Substitutions in a minibinder directed at guanylate kinase

The target is guanylate kinase from Gammaproteobacteria.

Target sequence: MPENLHKLFVISSPSGGGKTSLINKVFEDSRSTNFEKSISDTSRQKRQGDLEGKDYYFLSEKDFKEKIKKEEYVEYATVFGNFYGTSKNEIKTKYNNSNLVLELDWQGAYAVKKLFDDAKLIFLVPPSLDDLKQRLIKRNLDSSESIENRLSEAKKEISKSEMYDFLVLNDDFDRAFEDLSQILFKGISSKDFNSRVSKDLIERLVE

Starting binder sequence: MKLNDDYKAELELDMENGKPTEAYGIVYKLENGKIVEEVSEEEKDVTGMTVEEIKEYFKEYFEEAKDYLNQ

Predicted structure:
């Protein structure tokens, strides 16, 4: 339906970029009462600590493959032989009744935008390479070699930033949340949004 | 944690005020003992979980990876 009263948002960030904390704050805000998160399907076994219908919809491999055959996924992938995907029905059902937030990487964001051209794509940009590196440094489990690999992957993700409608600087948590609030709750257009992300910053992050 | 000669797994934690908020289980491919590729990443909101609970959650993910990669 081209005339939907609700909005569809896709939020992407480099891994380790603090996306989860910001999104949790969005859904704690009283202005989010007509907002929902998209829940992905998976064929992996439910683990202790998973919540059905919150973390995933857990399907058998057979049922997932049947949905693939019926073209019921916007995007799907496999990880160690298990399927993961964003169903079209999840989007259509929730999008009719609420504003919908999807957490996807750039590939998923692209797939959603192709199918839902009114989707608003948001990318969370770290304020510097040093900040990104510090966020990627973890307890004693990290090696310097793994951090270099993680930086390389993050740079690949950031290099896709020009496909996004909104670039949100993820520097100070409260400032990032205020920018996100303008997009999600106040409905600011990408034309009117005063992004704190410069072209020079993007170029420095991906060098 | 080495899964086999060609792959290893690492657990990363984001902390806020000294408490875990998000965790990442990452599987890397090795060549000659060096990381050459990130093969996979599992991300989870771990707010309110203990480090021991987080490790147990990702142990299942790493076992899945190990079983698949040893085929």
């Amino acid at each position: 339906m081209p005339e939907n009263l609700h909005k569809l948002f896709v939020i992407s960030s480099p891994s380790g970029g603090g996306k989860t904390s910001l999104i949790n704050k969005v859904f704690e805000d009283s202005r989010s009462t007509n907002f929902e998160k998209s829940i992905s399907d998976t064929s992996r076994q439910k683990r202790q600590g998973d919540l059905e219908g919150k973390d995933y919809y857990f399907l058998s491999e057979k049922d997932f493959k049947e949905k693939i055959k019926k073209e019921e996924y916007v995007e799907y992938a496999t990880v160690f032989g298990n399927f993961y995907g964003t169903s079209k029905n999840e989007i259509k059902t929730k999008y009719n009744n609420s504003n919908l937030v999807l957490e996807l990487d750039w590939q998923g964001a692209y797939a959603v935008k192709k199918l839902f051209d009114d989707a608003k794509l948001i990318f969370l940009v770290p304020p510097s390479l040093d900040d990104l590196k510090q966020r990627l440094i973890k307890r004693n489990l990290d090696s310097s070699e793994s951090i270099e690999n993680r930086l390389s992957e993050a740079k690949k993700e950031i290099s896709k930033s020009e496909m996004y409608d909104f670039l949100v600087l993820n520097d100070d948590f409260d400032r990032a949340f205020e920018d996100l609030s303008q997009i999600l709750f106040k409905g600011i257009s990408s034309k009117d949004f005063n992004s704190r992300v410069s072209k020079d910053l993007i170029e420095r992050l991906v060098e | 944690m080495k899964l086999n000669d060609d792959y290893k797994a690492e657990l990363e934690l984001d902390m806020e005020n000294g408490k875990p908020t998000e965790a990442y289980g990452i599987v890397y491919k090795l060549e000659n003992g060096k990381i050459v590729e990130e093969v996979s990443e599992e991300e989870k909101d771990v707010t309110g979980m203990t480090v021991e609970e987080i490790k147990e959650y990702f142990k299942e993910y790493f076992e899945e990876a190990k079983d698949y990669l040893n085929q």

All structures and effects on binding described here are computed predictions, not measurements.

Grafting Lys34Glu and Asp67Arg onto the starting binder leaves its predicted grip on the target about the same. Lys34, in the binder's fourth strand, rests against target Glu145, and its replacement brings like charges together without evident cost. Position 67, in the binder's helix, makes no lasting contact with either side chain. The starting binder remains the template, meaning the best design so far, on which new substitutions are made.

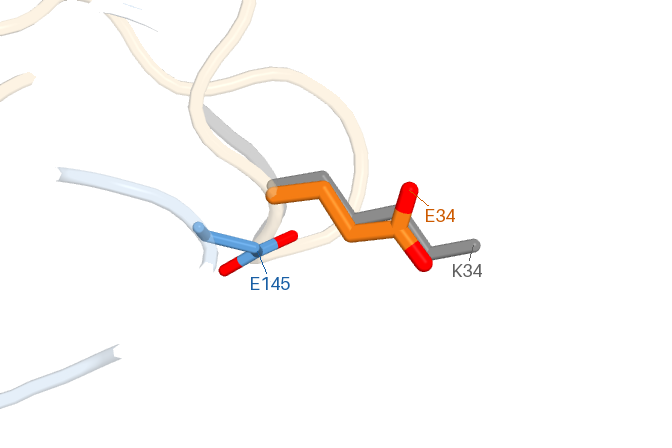
Lys34Glu beside target Glu145, with the old side chain in gray, the new one in orange and the target in blue. In every panel, a dashed line is a polar contact in that particular model; only those that persist from model to model count as bonds in the text.

In the variant carrying Glu38Gln and Glu60Gln, the modelled bond with the target is stronger than in the template. Position 38, in the fourth strand, gives up a salt bridge to target Arg150 but stays against target Glu153, where a neutral amide may be more welcome than an acid. In the helix, Gln60 keeps the contact with target Arg47 and adds a hydrogen bond to the backbone of target Gln48. Binder Glu43 also gains a salt bridge to target Lys19. This comparison cannot divide the credit, and both substitutions enter the template.

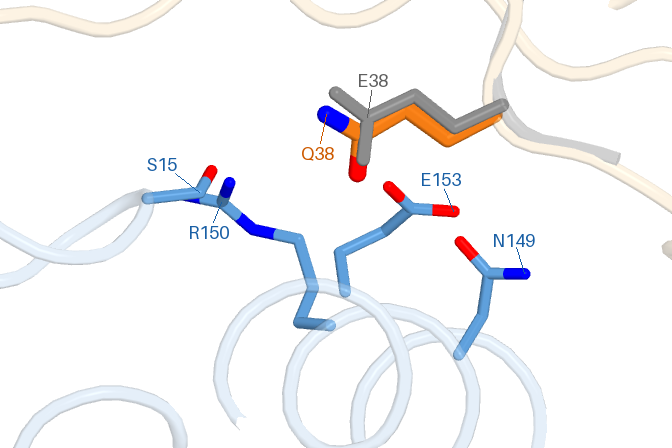
Glu38Gln with target Ser15, Asn149, Arg150 and Glu153.

When Tyr24Asn and Tyr68Val are applied, binding is expected to persist essentially unchanged. In the third strand, position 24 exchanges packing against target Gly16 and Arg139 for a hydrogen bond to that arginine. In the helix, Val68 still reaches target Phe80 but not the adjacent Gly81. Polar contacts form and break elsewhere, so gains and losses may cancel. Neither substitution is kept.

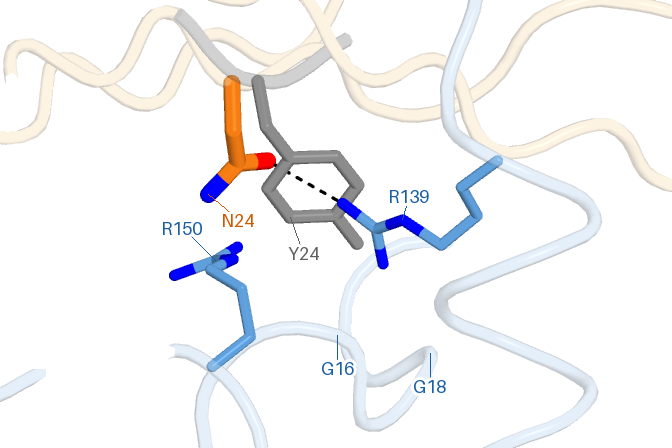
Tyr24Asn with target Gly16, Gly18, Arg139 and Arg150.

Introducing Glu64Gln and Tyr68Val into the template loosens its predicted grip. The helix loses the salt bridge from Glu64 to target Arg47, which glutamine only grazes, and Val68 again falls short of target Gly81. Since Tyr68Val also appeared in the preceding, neutral design, the lost charge is the likelier cause, although neither substitution is tested alone. The template stands.

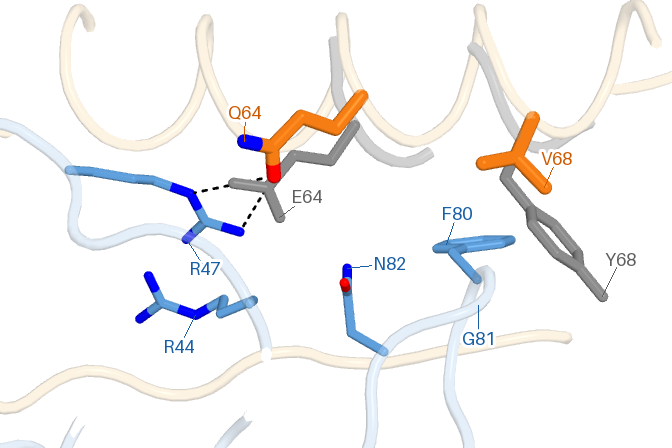
Glu64Gln and Tyr68Val with target Arg44, Arg47, Phe80, Gly81 and Asn82.

In the Glu41Val variant, the computed bond with the target is far weaker than in the template. Glu41, in the loop after the binder's fourth strand, forms a hydrogen bond to target Ser15 and a salt bridge to target Arg150. Valine can provide neither, and no reliable bound arrangement emerges. This polar site appears to need the carboxylate, and Glu41 is retained.

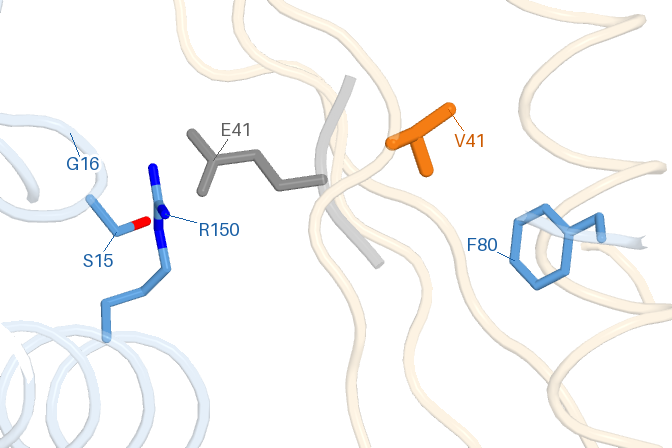
Glu41Val laid onto the template's pose, with target Ser15, Gly16, Phe80 and Arg150.

When Tyr24Glu and Val39Thr are applied, contact with the target is predicted to strengthen. Where the tyrosine lay against target Gly16 and Arg139, Glu24 forms salt bridges to target Arg139 and Arg150, a plausible match for this basic patch. In the fourth strand, Thr39 settles against target Phe80, which valine scarcely reached. Binder Glu10 also gains hydrogen bonds to target Asn140 and Ser143, while binder Glu41 loses its bond to target Ser15. The two substitutions, whose effects are not separated, are carried forward.

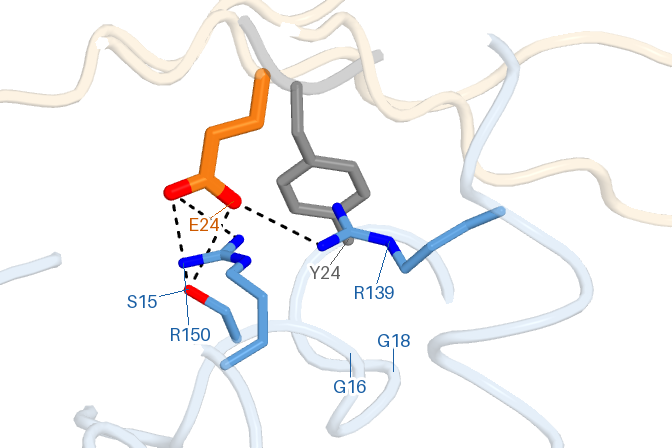
Tyr24Glu with target Ser15, Gly16, Gly18, Arg139 and Arg150.

Grafting Tyr61Glu onto the template improves its modelled grip. The tyrosine, in the helix, lies against target Arg47 and Phe80. Glutamate gives up the phenylalanine but keeps the packing against the arginine and adds a salt bridge to it, while binder Glu41 gains a salt bridge to target Arg44. Charge pairing seems to be worth more here than aromatic contact, and Glu61 joins the template.

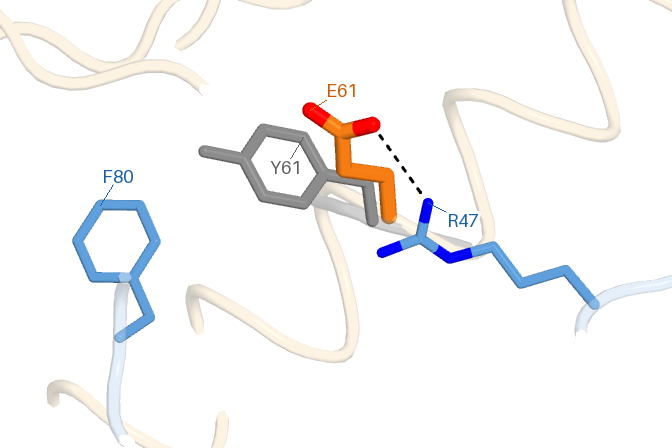
Tyr61Glu with target Arg47 and Phe80.

In the Ile26Tyr variant, predicted binding is weaker than in the template. Ile26, in the third strand, sits against target Arg150. Tyrosine preserves that contact and adds hydrogen bonds to target Ser15 and Arg150, but binder Glu24 loses its salt bridge to the same arginine, and binder Glu10 its hydrogen bond to target Asn140. The larger ring may disturb better interactions than it supplies. Ile26 stays.

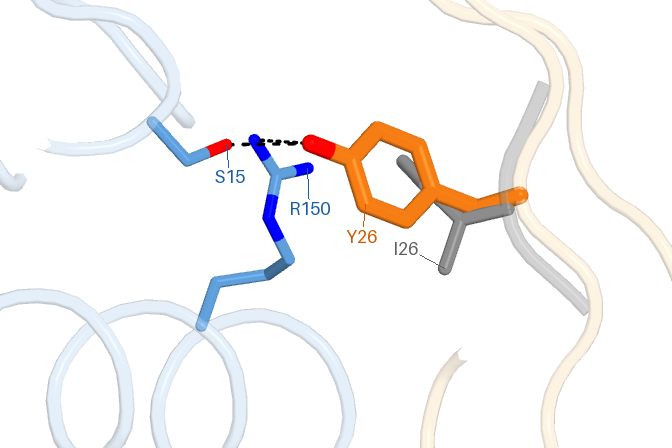
Ile26Tyr with target Ser15 and Arg150.

When Glu22Asp and Glu41Asp are applied, binding is expected to weaken sharply. In the template, Glu22 of the third strand hydrogen-bonds to target Thr20, while Glu41 now forms salt bridges to target Arg44 and Arg47 and a hydrogen bond to target Tyr84. The variant cannot be placed on the target with confidence. Aspartate keeps the charge but is one methylene shorter, suggesting that reach matters at one or both positions. Both glutamates are retained.

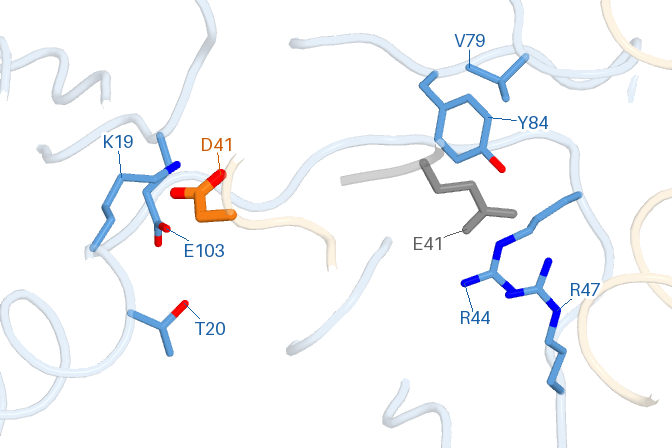
Glu41Asp laid onto the template's pose, with target residues including Arg44, Arg47, Val79 and Tyr84.

Placing Glu61Trp in the template loosens its computed hold on the target. Tryptophan lies against target Arg47 and Phe80, much as the original tyrosine did, but cannot form the salt bridge to the arginine. Both aromatic residues thus fare worse than glutamate, which supports the inference that charge is what counts here. The template keeps Glu61.

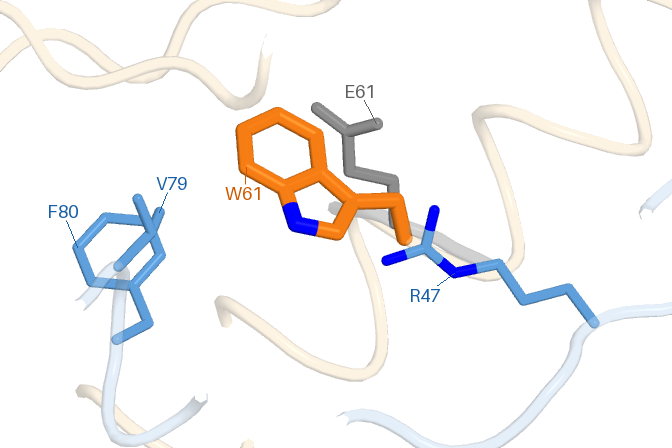
Glu61Trp with target Arg47, Val79 and Phe80.

In the variant carrying Glu41Lys and Glu61Lys, the predicted bond is far weaker than in the template. Both glutamates pair with target Arg47, and binder Glu41 also engages target Arg44 and Tyr84. Lysines would present positive charge to these arginines, and repulsion probably explains why no dependable complex is obtained. The design is set aside.

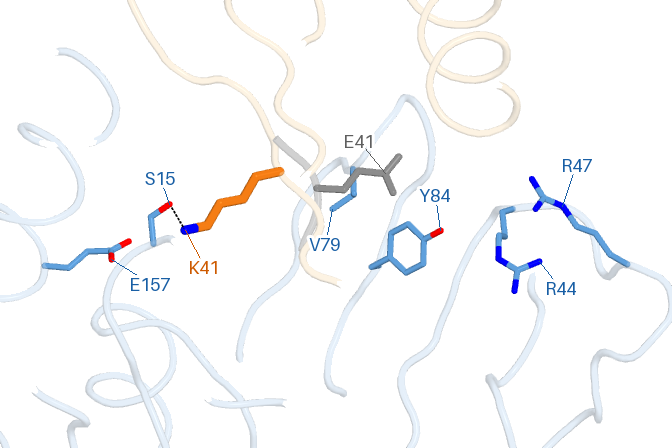
Glu41Lys with target Ser15, Arg44, Arg47, Val79, Tyr84 and Glu157.

When Glu10Ala and Tyr28Ala are applied, contact with the target is predicted to weaken greatly. Glu10, in the binder's second strand, hydrogen-bonds to target Asn140, Ser143 and Ser146. Tyr28, in its third strand, bonds to the same Ser146 and leans on target Arg150. Alanine offers neither the polar groups nor the bulk, and the binder's placement becomes uncertain. At least one of these side chains appears important, and both are retained.

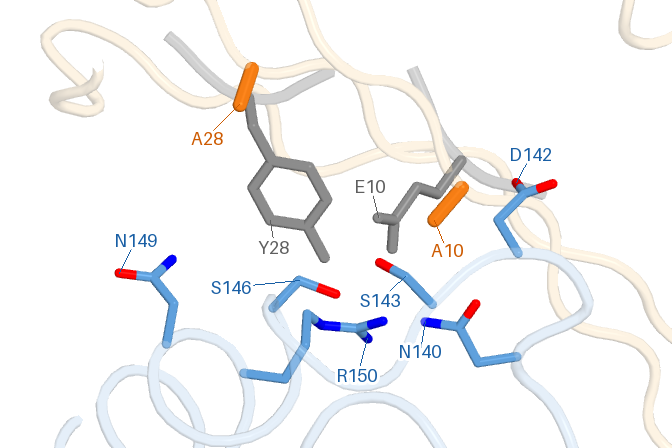
Glu10Ala and Tyr28Ala laid onto the template's pose, with target Asn140, Asp142, Ser143, Ser146, Asn149 and Arg150.

Grafting Gln60Glu onto the template, which restores the starting residue, greatly loosens its predicted grip. The side chain still rests on target Arg47 but loses the hydrogen bond to the backbone of target Gln48. That change alone seems small for so large an effect; another acid beside binder Glu61 and Glu64 may also concentrate too much negative charge. This design isolates the value of Gln60, at least in the present template, and the glutamine stays.

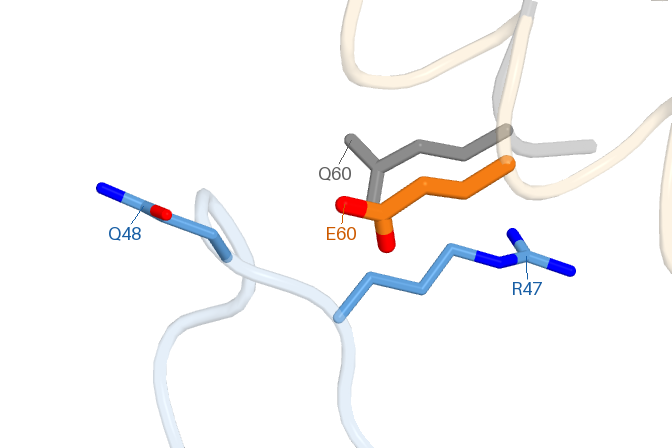
Gln60Glu with target Arg47 and Gln48.

In the Gln38Leu variant, modelled binding is weaker than in the template. The glutamine hydrogen-bonds to target Asn149 and lies against target Glu153, whereas leucine only brushes target Asn149 and Arg150. The nearby binder loop also changes partners, with Glu41 gaining target Ser15 but losing its bonds to target Arg44, Arg47 and Tyr84. A hydrophobic side chain seems ill suited to this polar stretch of target helix, and Gln38 is kept.

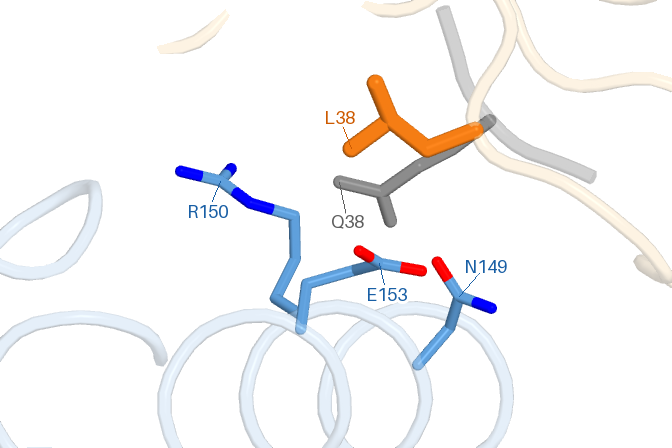
Gln38Leu with target Asn149, Arg150 and Glu153.

When Leu11Arg and Gln38Thr are applied, binding is expected to weaken severely. Leu11, in the second strand, nestles against target Leu141, and its backbone hydrogen-bonds to that residue and to target Asp142. The variant yields no trustworthy bound structure. Arginine may unsettle this pairing, or threonine may be too short to reach target Asn149 and Glu153, but the causes cannot be distinguished. The template is unchanged.

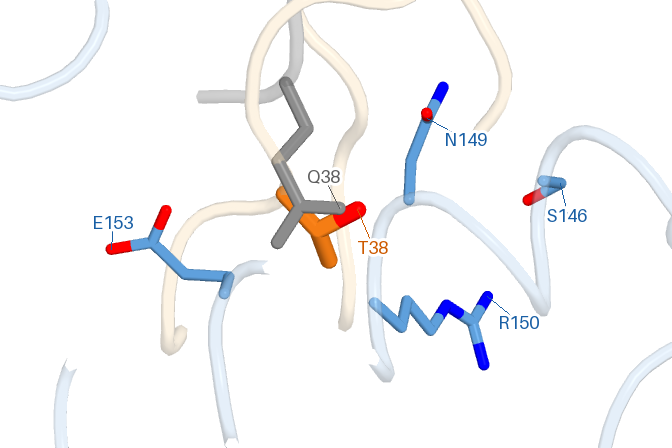
Gln38Thr with target Ser146, Asn149, Arg150 and Glu153.

Introducing Glu10Phe and Tyr28Arg into the template makes its computed grip far looser. Phe10 touches target Asp142 but cannot reproduce the glutamate's hydrogen bonds. Arg28 gains a salt bridge to target Glu145, yet brings positive charge close to target Arg150, which loses its salt bridge with binder Glu24 and its packing with binder Ile26. Either the missing hydrogen bonds or the repulsion could be responsible, and neither substitution is adopted.

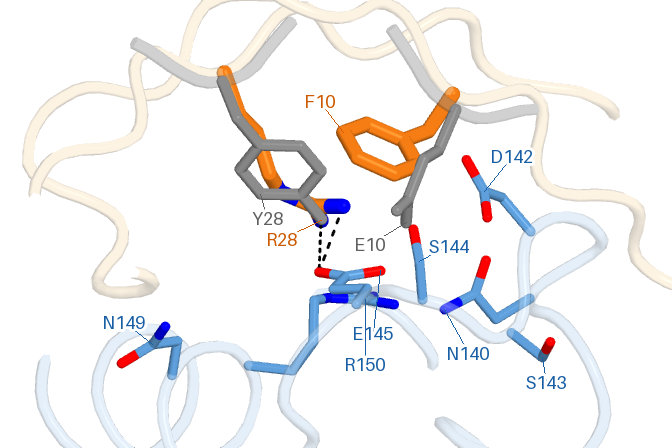
Glu10Phe and Tyr28Arg with target residues including Asn140, Asp142, Ser143, Glu145 and Arg150.

In the variant carrying Asp45Asn and Ala65Ile, the predicted bond with the target is stronger than in the template. Asp45, in the binder's loop, hardly meets target Asn24, whereas asparagine hydrogen-bonds to it and rests against target Thr20. Helix position 65 contacts target Phe80 before and after, though isoleucine may offer the ring more hydrophobic surface. Binder Glu42 also gains salt bridges to target Arg44 and Arg47. Both substitutions are kept, with their separate contributions unresolved.

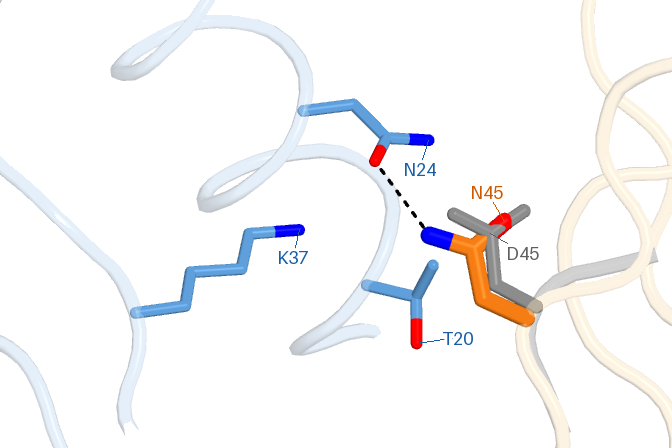
Asp45Asn with target Thr20, Asn24 and Lys37.

This design is the best of the series and is predicted to bind far better than the starting binder. It carries Tyr24Glu, Glu38Gln, Val39Thr, Asp45Asn, Glu60Gln, Tyr61Glu and Ala65Ile.

Final binder sequence: MKLNDDYKAELELDMENGKPTEAEGIVYKLENGKIVEQTSEEEKNVTGMTVEEIKEYFKQEFEEIKDYLNQ

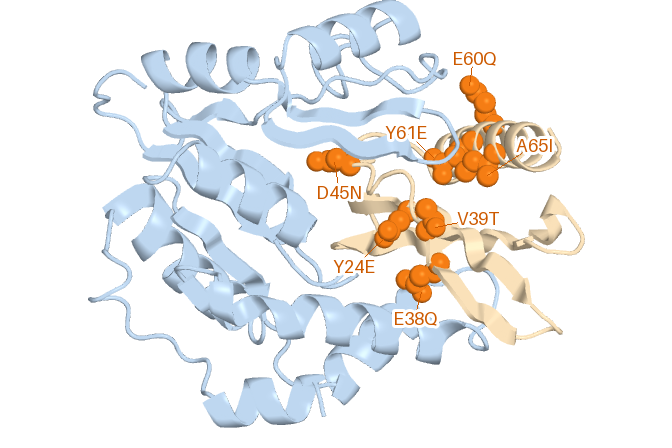
The final complex, with the target in pale blue, the binder in pale orange and the side chains that differ from the start as orange spheres.

The predictions favor, above all, a binder that meets the target's arginines with well-placed glutamates. Binder positions 41, 42, 61 and 64 serve the patch formed by target Arg44 and Arg47, while positions 12 and 24 pair with target Arg139 and Arg150. Acid is not favored everywhere, however. The best design has neutral amides at binder positions 38, 45 and 60, facing target Glu153, Asn24 and Arg47 respectively, and the evidence is clearest for Gln60.

Around these charges, the favored binder holds the target segment from Arg139 to Ser146 through the hydrogen bonds of its own Glu10 and the backbones of its Leu11 and Leu13. It sets Ile26 and Tyr28 against target Arg150, and surrounds target Phe80 with the largely hydrophobic side chains of its Val27, Thr39, Ile65, Tyr68 and Leu69. The predictions argue against replacing binder Glu41, placing positive charge near the target's arginines, or using an aromatic ring at position 26 or 61, leucine at 38 or glutamate at 60. They also disfavor shortening Glu22 and Glu41 together, or giving up Glu10 and Tyr28 together.